# Side-chain substitutions in a minibinder against a DUF427 protein

Target, a DUF427 domain-containing protein from Flavobacteriaceae: MKYRASWNGEILAESSEIKEIEGNKYFPQNSLNKQFFKETETHTTCSWKGKASYFNIDVAGKTNKMAAWYYPNPTPLAKEIKDYVAFWKGVEITEEG

Starting minibinder: GQNGNNPPAQSAPRTLRELRRQMRSFFKTARRMFRKNSGEERAEDMKQYREMRAYFKRQRKILLRKQQQ

The two are predicted to dock like this:
């Protein structure tokens, strides 16, 4: 099943190699339109997945702060989503049908 | 959006409803990984699973005490 992440009129990512954990679609790094993603120094810790890193999403001069996250060093039970990227804060995930 | 995704690094659950949601998701993932892994990887998964069971048990006690106040 192919999925697409979109925000502010642009496609952020599109892939058929999605992982799903806790209702979030996780996209492989190679599916990202990297020009829209800016690294941040913000981190948070999930109780069982590990330490998350965040991107800001910049599209057409607008910024969606911390709208994407990934786990560069996940815990054992989360190893399958290492470096995969998920979205929140109004990023639209659609299914290609 | 209206059904906004949960943030990636949730703190301790603030309600019993949040706790139950976190537990369901974690145990669903753990069952899948136990089917996929074997040997040392499965032992690592089991160690984490036991630690998380204890964590969720502690969170439940905390939340039940808060409801009594």
């Amino acid at each position: 099943m192919k999925y697409r992440a979109s925000w502010n009129g642009e496609i952020l990512a599109e892939s058929s190699e999605i992982k799903e954990i806790e209702g979030n679609k996780y996209f492989p790094q190679n599916s990202l339109n990297k020009q829209f993603f800016k690294e941040t120094e913000t981190h948070t810790t999930c109780s069982w997945k590990g330490k998350a890193s965040y991107f800001n999403i910049d599209v057409a001069g607008k910024t969606n702060k911390m709208a994407a996250w990934y786990y560069p060093n996940p815990t054992p039970l989360a190893k399958e989503i290492k470096d995969y990227v998920a979205f929140w804060k109004g990023v639209e995930i659609t299914e290609e049908g | 959006g209206q059904n906004g995704n949960n943030p990636p690094a949730q703190s301790a659950p603030r309600t019993l409803r949040e706790l139950r949601r976190q537990m369901r998701s974690f145990f669903k993932t753990a069952r899948r990984m136990f089917r996929k892994n074997s040997g040392e990887e499965r032992a690592e998964d089991m160690k984490q699973y036991r630690e998380m069971r204890a964590y969720f048990k502690r969170q439940r006690k905390i939340l039940l005490r808060k409801q009594q106040q």

The site combined an aromatic patch (target Y54, W69 and W88) with loops carrying nonpolar W48, P76 and L77 and charged E22, K79 and E80. The binder laid its N-terminal loop across the patch and set two helices against those loops. All structures and binding outcomes here were computed, and none was tested experimentally.

## D to M at position 45

The predicted call for D to M at position 45 was binding sharply up. In the binder's second helix, D45 had held a carboxylate against target L77. Methionine packed against target P76, L77 and K79, and binder N37 gained a hydrogen bond to K79. A flexible, nonpolar chain probably suited this surface better than a charge that is costly to strip of water. This variant became the current lead.

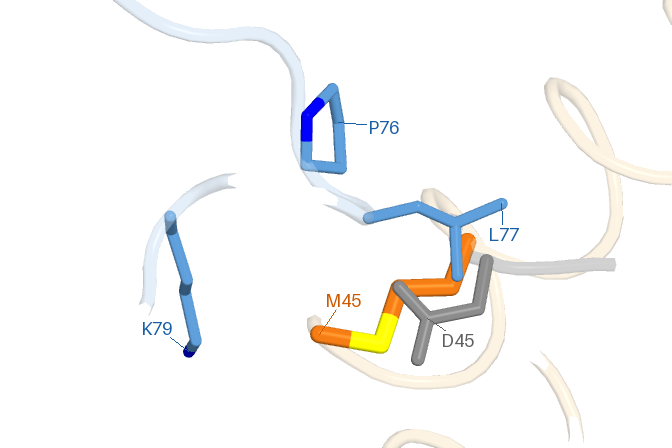
D to M at position 45 beside target P76, L77 and K79, with the old side chain gray, the new one orange and target residues blue. The close-ups each come from a single predicted structure, whose polar contacts are dashed; a bond that most other predictions lack is treated as absent in the text.

## R to K at position 21, S to Y at 25, F to Y at 26

These first-helix substitutions weakened predicted binding and were dropped. Position 21 made no lasting contact either way. Y25 lay against target E22 but lacked serine's hydrogen bond to its backbone, while Y26 still met target W48 and L77. Binder K36 lost a salt bridge to target E80. Extra bulk or a poorly placed hydroxyl may have hurt.

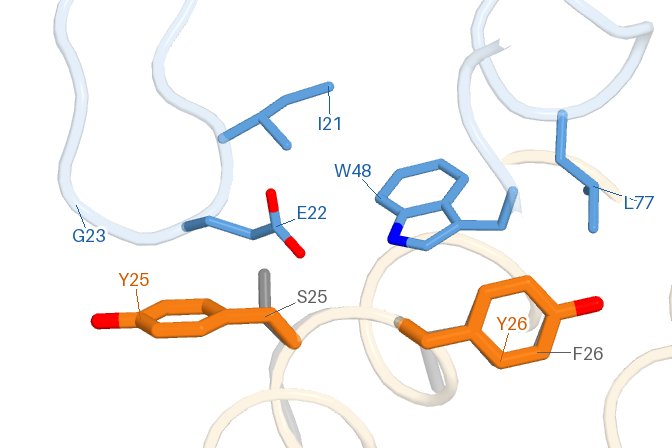
S to Y at position 25 and F to Y at 26, with target E22, W48 and L77.

## Q to R at position 10, S to A at 25

Taken together, these substitutions appeared to favor binding in the model, and the variant became the current lead. Loop position 10 only grazed the target around S47, before and after. A25 stayed against target E22 without serine's hydrogen bond. The contacts did not explain the gain, though alanine generally stabilizes helices.

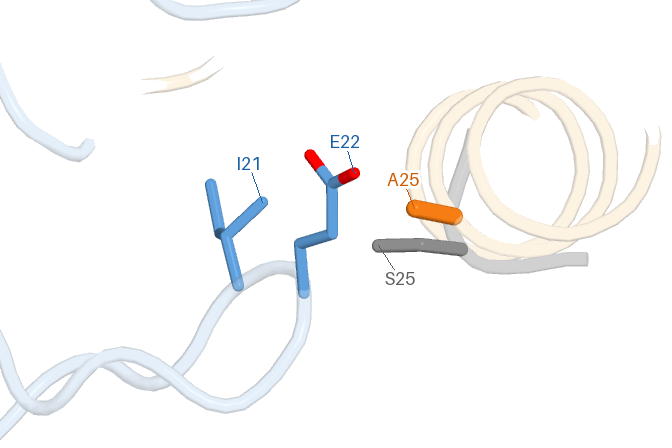
S to A at position 25, with target I21 and E22.

## A to V at position 25, F to M at 26, E to Y at 44

Here the substitutions lowered predicted binding sharply and were discarded. V25 reached target W48 as well as E22, and Y44 kept the contact with target P76. However, binder positions 26 and 45 both lost target L77, suggesting looser packing around that leucine.

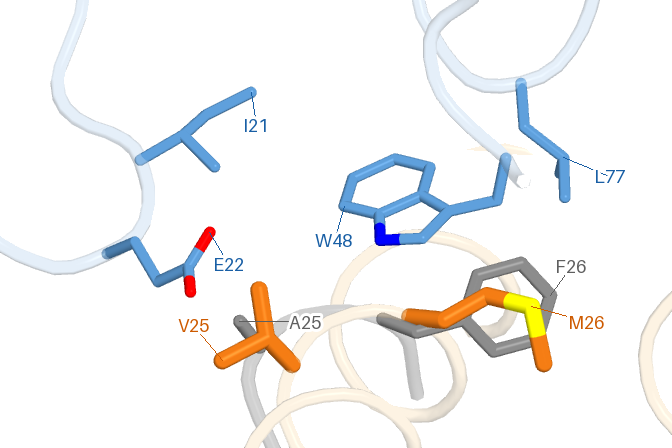
A to V at position 25 and F to M at 26, with target E22, W48 and L77.

## T to S at position 15, M to L at 33, Y to E at 55

Against the target, this set made for a much worse predicted binder. Position 15 remained outside the interface. In the first helix, M33 had spanned target L77, K79 and E80, whereas leucine met only L77. E55 lost tyrosine's contact with target S47. Either loss could have mattered, and the current lead stood.

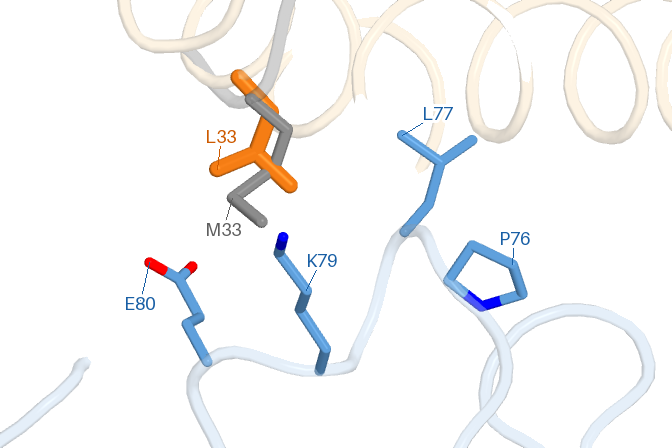
M to L at position 33, with target P76, L77, K79 and E80.

## S to A at position 11, A to L at 12, E to A at 44

The predicted call for this trio was binding up, making it the current lead. Binder S11 had merely brushed the target, but A11 formed a backbone-to-backbone hydrogen bond with target T45. Position 12 had no stable contact, and A44 still rested on target P76. Binder Q2 also paired with the backbone of target I93, and binder R21 settled against target E22. The loop may have become better seated, though no single substitution could be credited.

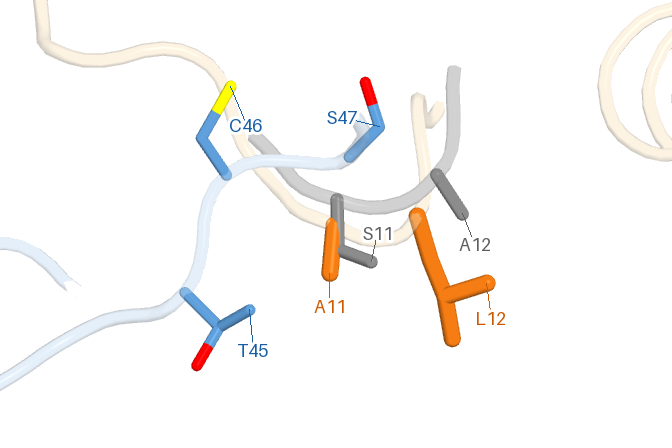
S to A at position 11 and A to L at 12, with target T45, C46 and S47.

## M to L at position 33, I to E at 62

This pair greatly weakened predicted binding and was dropped. L33 again missed target K79 and E80, while position 62 lay outside the interface. Hydrogen bonds from binder Q2 to target I93 and binder N37 to target K79 also disappeared.

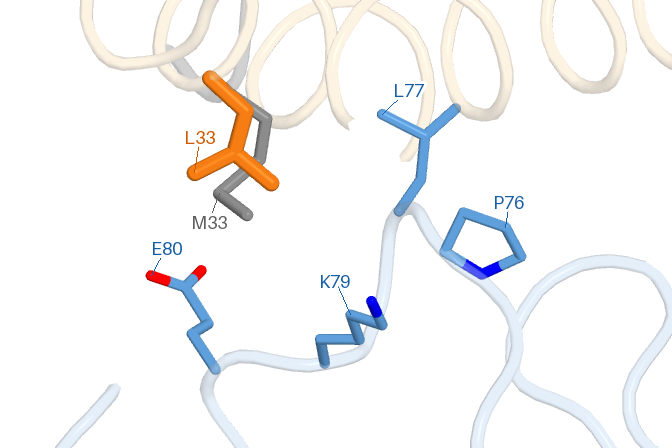
M to L at position 33, with target L77, K79 and E80.

## N to Q at position 5, M to L at 33

Taken together, these substitutions appeared to disfavor binding in the model and were not kept. Binder N5 had hydrogen-bonded to the backbone of target F87 and packed on F87 and W88. The longer glutamine lay against target I93 instead. L33 retained only target L77, and binder N37 again lost its bond to K79.

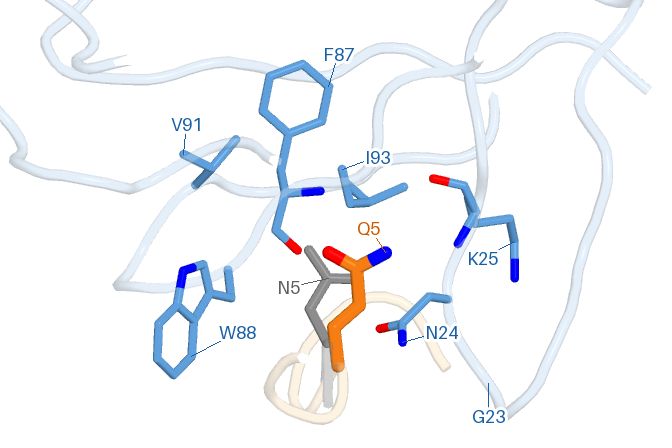
N to Q at position 5, with target F87, W88 and I93.

## M to L at position 33

Here M to L at position 33 lowered predicted binding by itself, although binder A11 gained packing on target T45. Leucine is also hydrophobic, but shorter and branched, and it lost target K79 and E80. Methionine's reach therefore seemed to matter, and the current lead kept it.

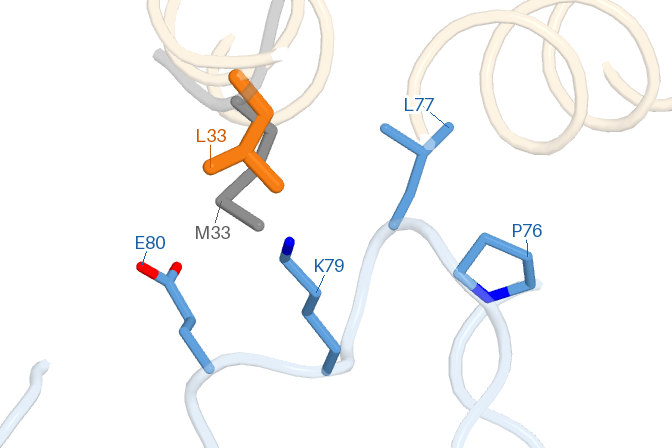
M to L at position 33, beside target P76, L77, K79 and E80.

## K to R at position 66

Against the target, K to R at position 66 made for an essentially unchanged predicted binder. Neither residue engaged the target from this end of the second helix, and the charge was conserved. The current lead stood.

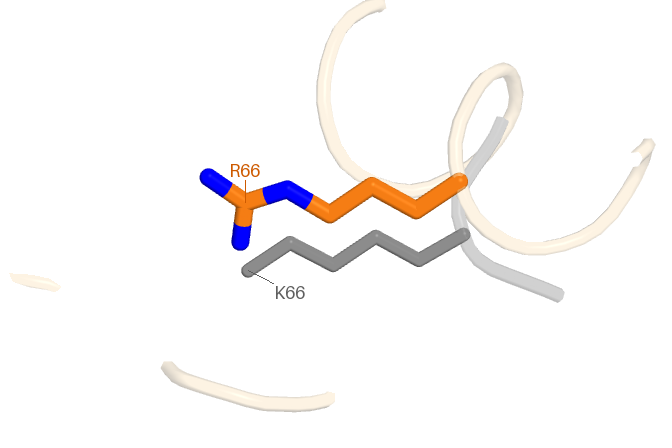
K to R at position 66, with no target residue close enough to draw.

## K to R at position 57

The predicted call for K to R at position 57 was binding about flat, and it was not adopted. This second-helix position made no lasting contact either way. Binder N5 lost its hydrogen bond to target F87, suggesting that this bond was dispensable.

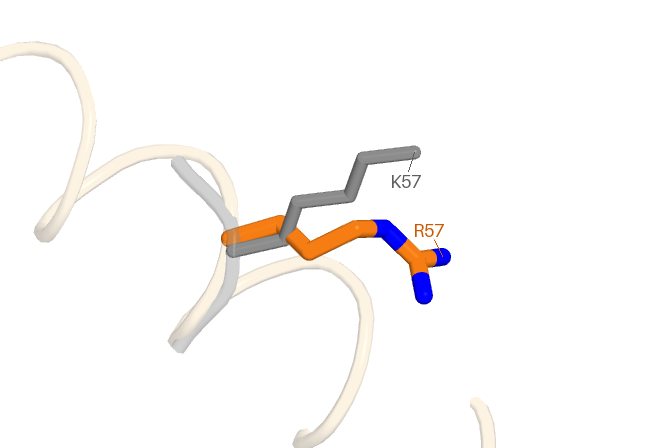
K to R at position 57, with no target residue near enough to show.

## R to K at position 21, Q to K at 22

This pair weakened predicted binding and was dropped. In the current lead, binder R21 formed a salt bridge with target E22, and binder Q22 hydrogen-bonded to target S47. The lysines kept neither interaction, so positive charge alone seemed insufficient. The binder's loop also lost contacts, including the bond to target T45.

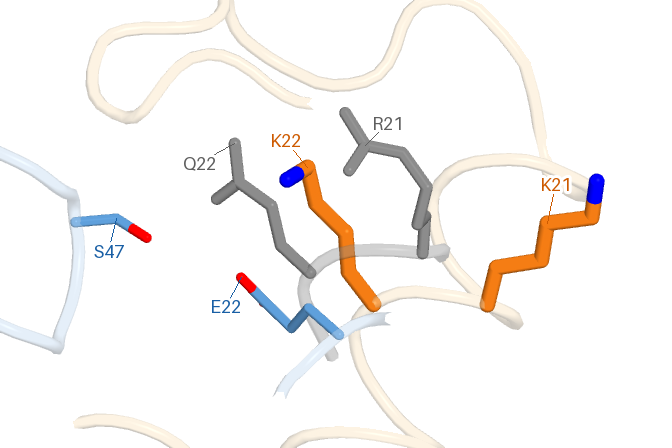
R to K at position 21 and Q to K at 22, with target E22 and S47.

## R to I at position 10, R to L at 21

Taken together, these substitutions appeared to disfavor binding in the model and were discarded. I10, like arginine, only skimmed the target, while uncharged L21 lost target E22. Binder N5 and N6 also lost hydrogen bonds to target F87, E22 and N24. Fewer polar anchors may have explained the decline.

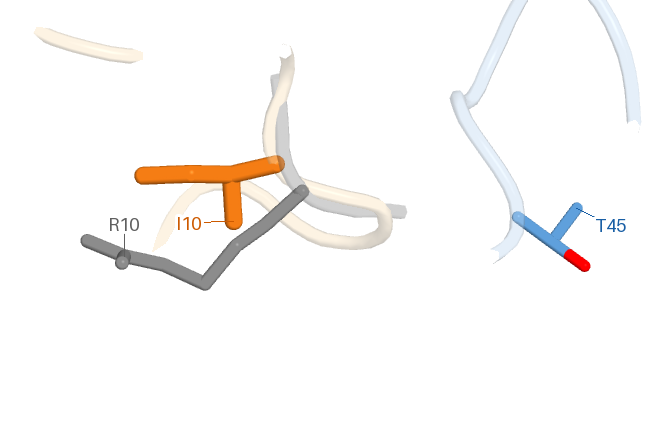
R to I at position 10, with target T45.

## G to L at position 1, M to S at 33

Here the pair lowered predicted binding sharply and was not kept. L1 lost glycine's faint contact with the target strand around I93. S33 hydrogen-bonded to the backbone of target L77 but gave up methionine's packing, probably a poor exchange. Binder K36 also approached the like-charged target K19.

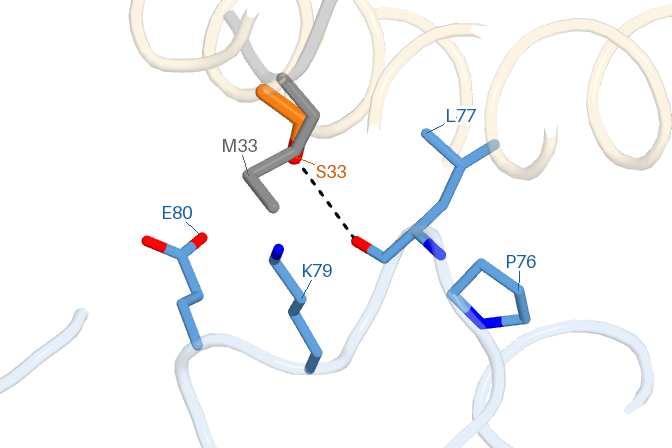
M to S at position 33, with target P76, L77, K79 and E80.

## P to F at position 7, P to L at 8

Against the target, these substitutions made for a worse predicted binder, and the current lead stood. Binder P7 had rested on target W88, and P8 on Y54, W69 and W88. F7 found no stable partner, L8 moved to target E22, and binder N6 took over contacts with Y54 and W69. Prolines stiffen loops and stack well on aromatic rings, which may explain why larger hydrophobic residues did not replace them.

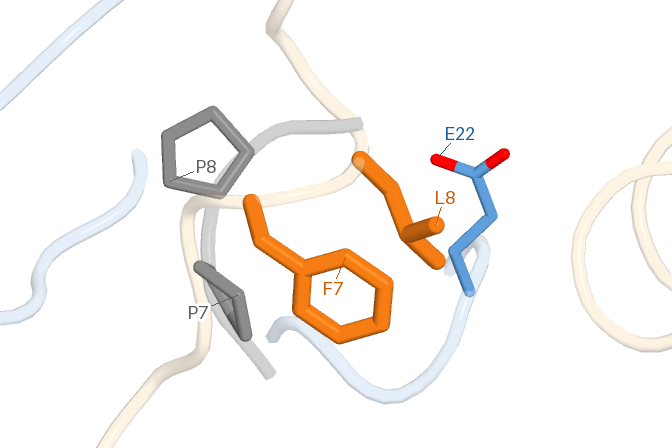
P to F at position 7 and P to L at 8, with target E22 and the old binder laid onto the new pose.

## Q to I at position 48

The predicted call for Q to I at position 48 was binding sharply down, so glutamine stayed. From the second helix, binder Q48 had hydrogen-bonded to target T75 and the backbones of target W48 and L77. Isoleucine packed against all of these and P76 but could supply no such bonds, probably leaving polar groups buried without partners. The binder's loop also lost its backbone bonds to target I93 and T45.

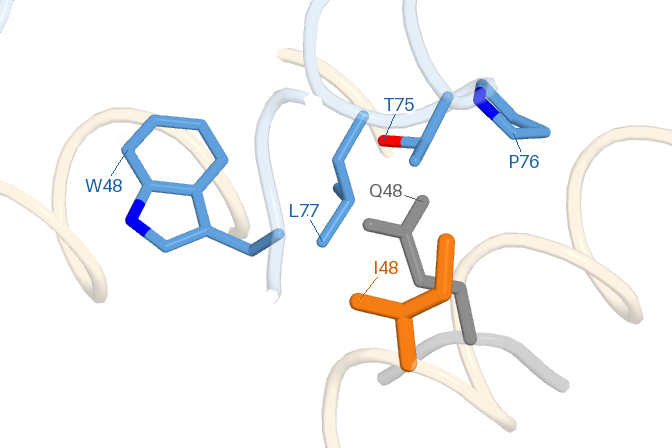
Q to I at position 48, with target W48, T75, P76 and L77.

## A to P at position 9, T to P at 15, M to L at 33

This set greatly weakened predicted binding and was dropped. P9 packed on target C46, which alanine had only brushed, and position 15 stayed uninvolved. L33 again fell short of target K79 and E80, and the binder lost its links to target I93 and F87 and its salt bridge to E22. The decline exceeded that from L33 alone, so the added prolines may have constrained the loop unfavorably.

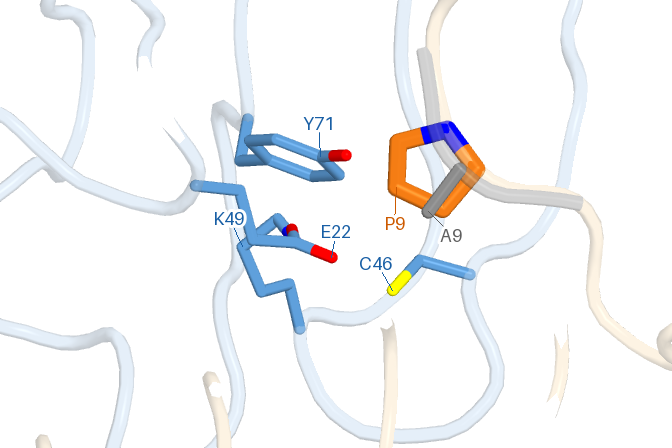
A to P at position 9, with target E22, C46, K49 and Y71.

## R to S at position 10, A to K at 11

Taken together, these substitutions appeared to disfavor binding strongly in the model and were discarded. S10 made only glancing contacts, and K11 lost the backbone bond to target T45. Binder P8 gained a hydrogen bond to target Y71, but those to target I93, F87 and E22 vanished, suggesting that the loop had shifted.

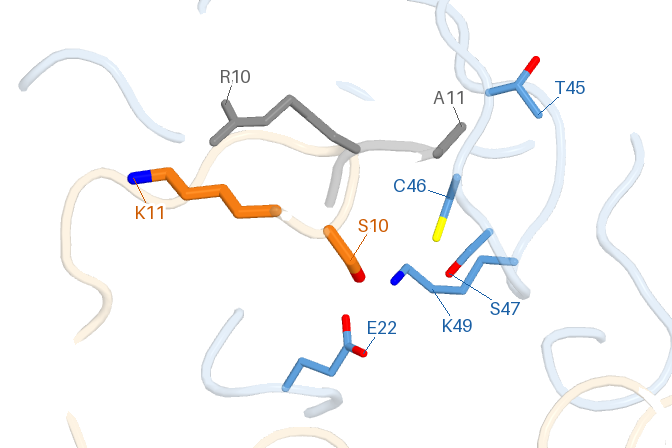
R to S at position 10 and A to K at 11, with target E22, T45, C46, S47 and K49.

## The final design

The best design carried Q to R at position 10, S to A at 11, A to L at 12, S to A at 25, E to A at 44 and D to M at 45. Its interface was modelled with confidence, and its predicted binding was far better than at the start.

Final sequence: GQNGNNPPARALPRTLRELRRQMRAFFKTARRMFRKNSGEERAAMMKQYREMRAYFKRQRKILLRKQQQ

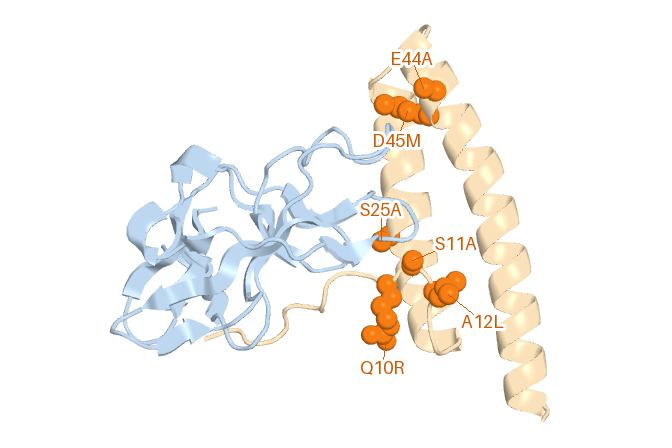
The final complex, with the target pale blue, the binder pale orange and side chains that differ from the start as orange spheres.

## What the target wanted from a binder

The predictions favored long, flexible, nonpolar side chains over the target's P76 to E80 loop, supplied by methionines at binder positions 33 and 45. Among them, binder position 48 needed glutamine's hydrogen bonding. These three positions had the clearest evidence, each having been changed alone.

Combined substitutions more tentatively supported binder F26 against target W48 and L77, R21 and Q22 facing target E22 and S47, prolines at 7 and 8 on the aromatic patch, and small residues at 11, 25 and 44. Binder positions 57 and 66 tolerated arginine. The predictions argued against a shorter side chain at 33, an acid at 45, and trading the hydrogen bonds at 48 for hydrophobic packing.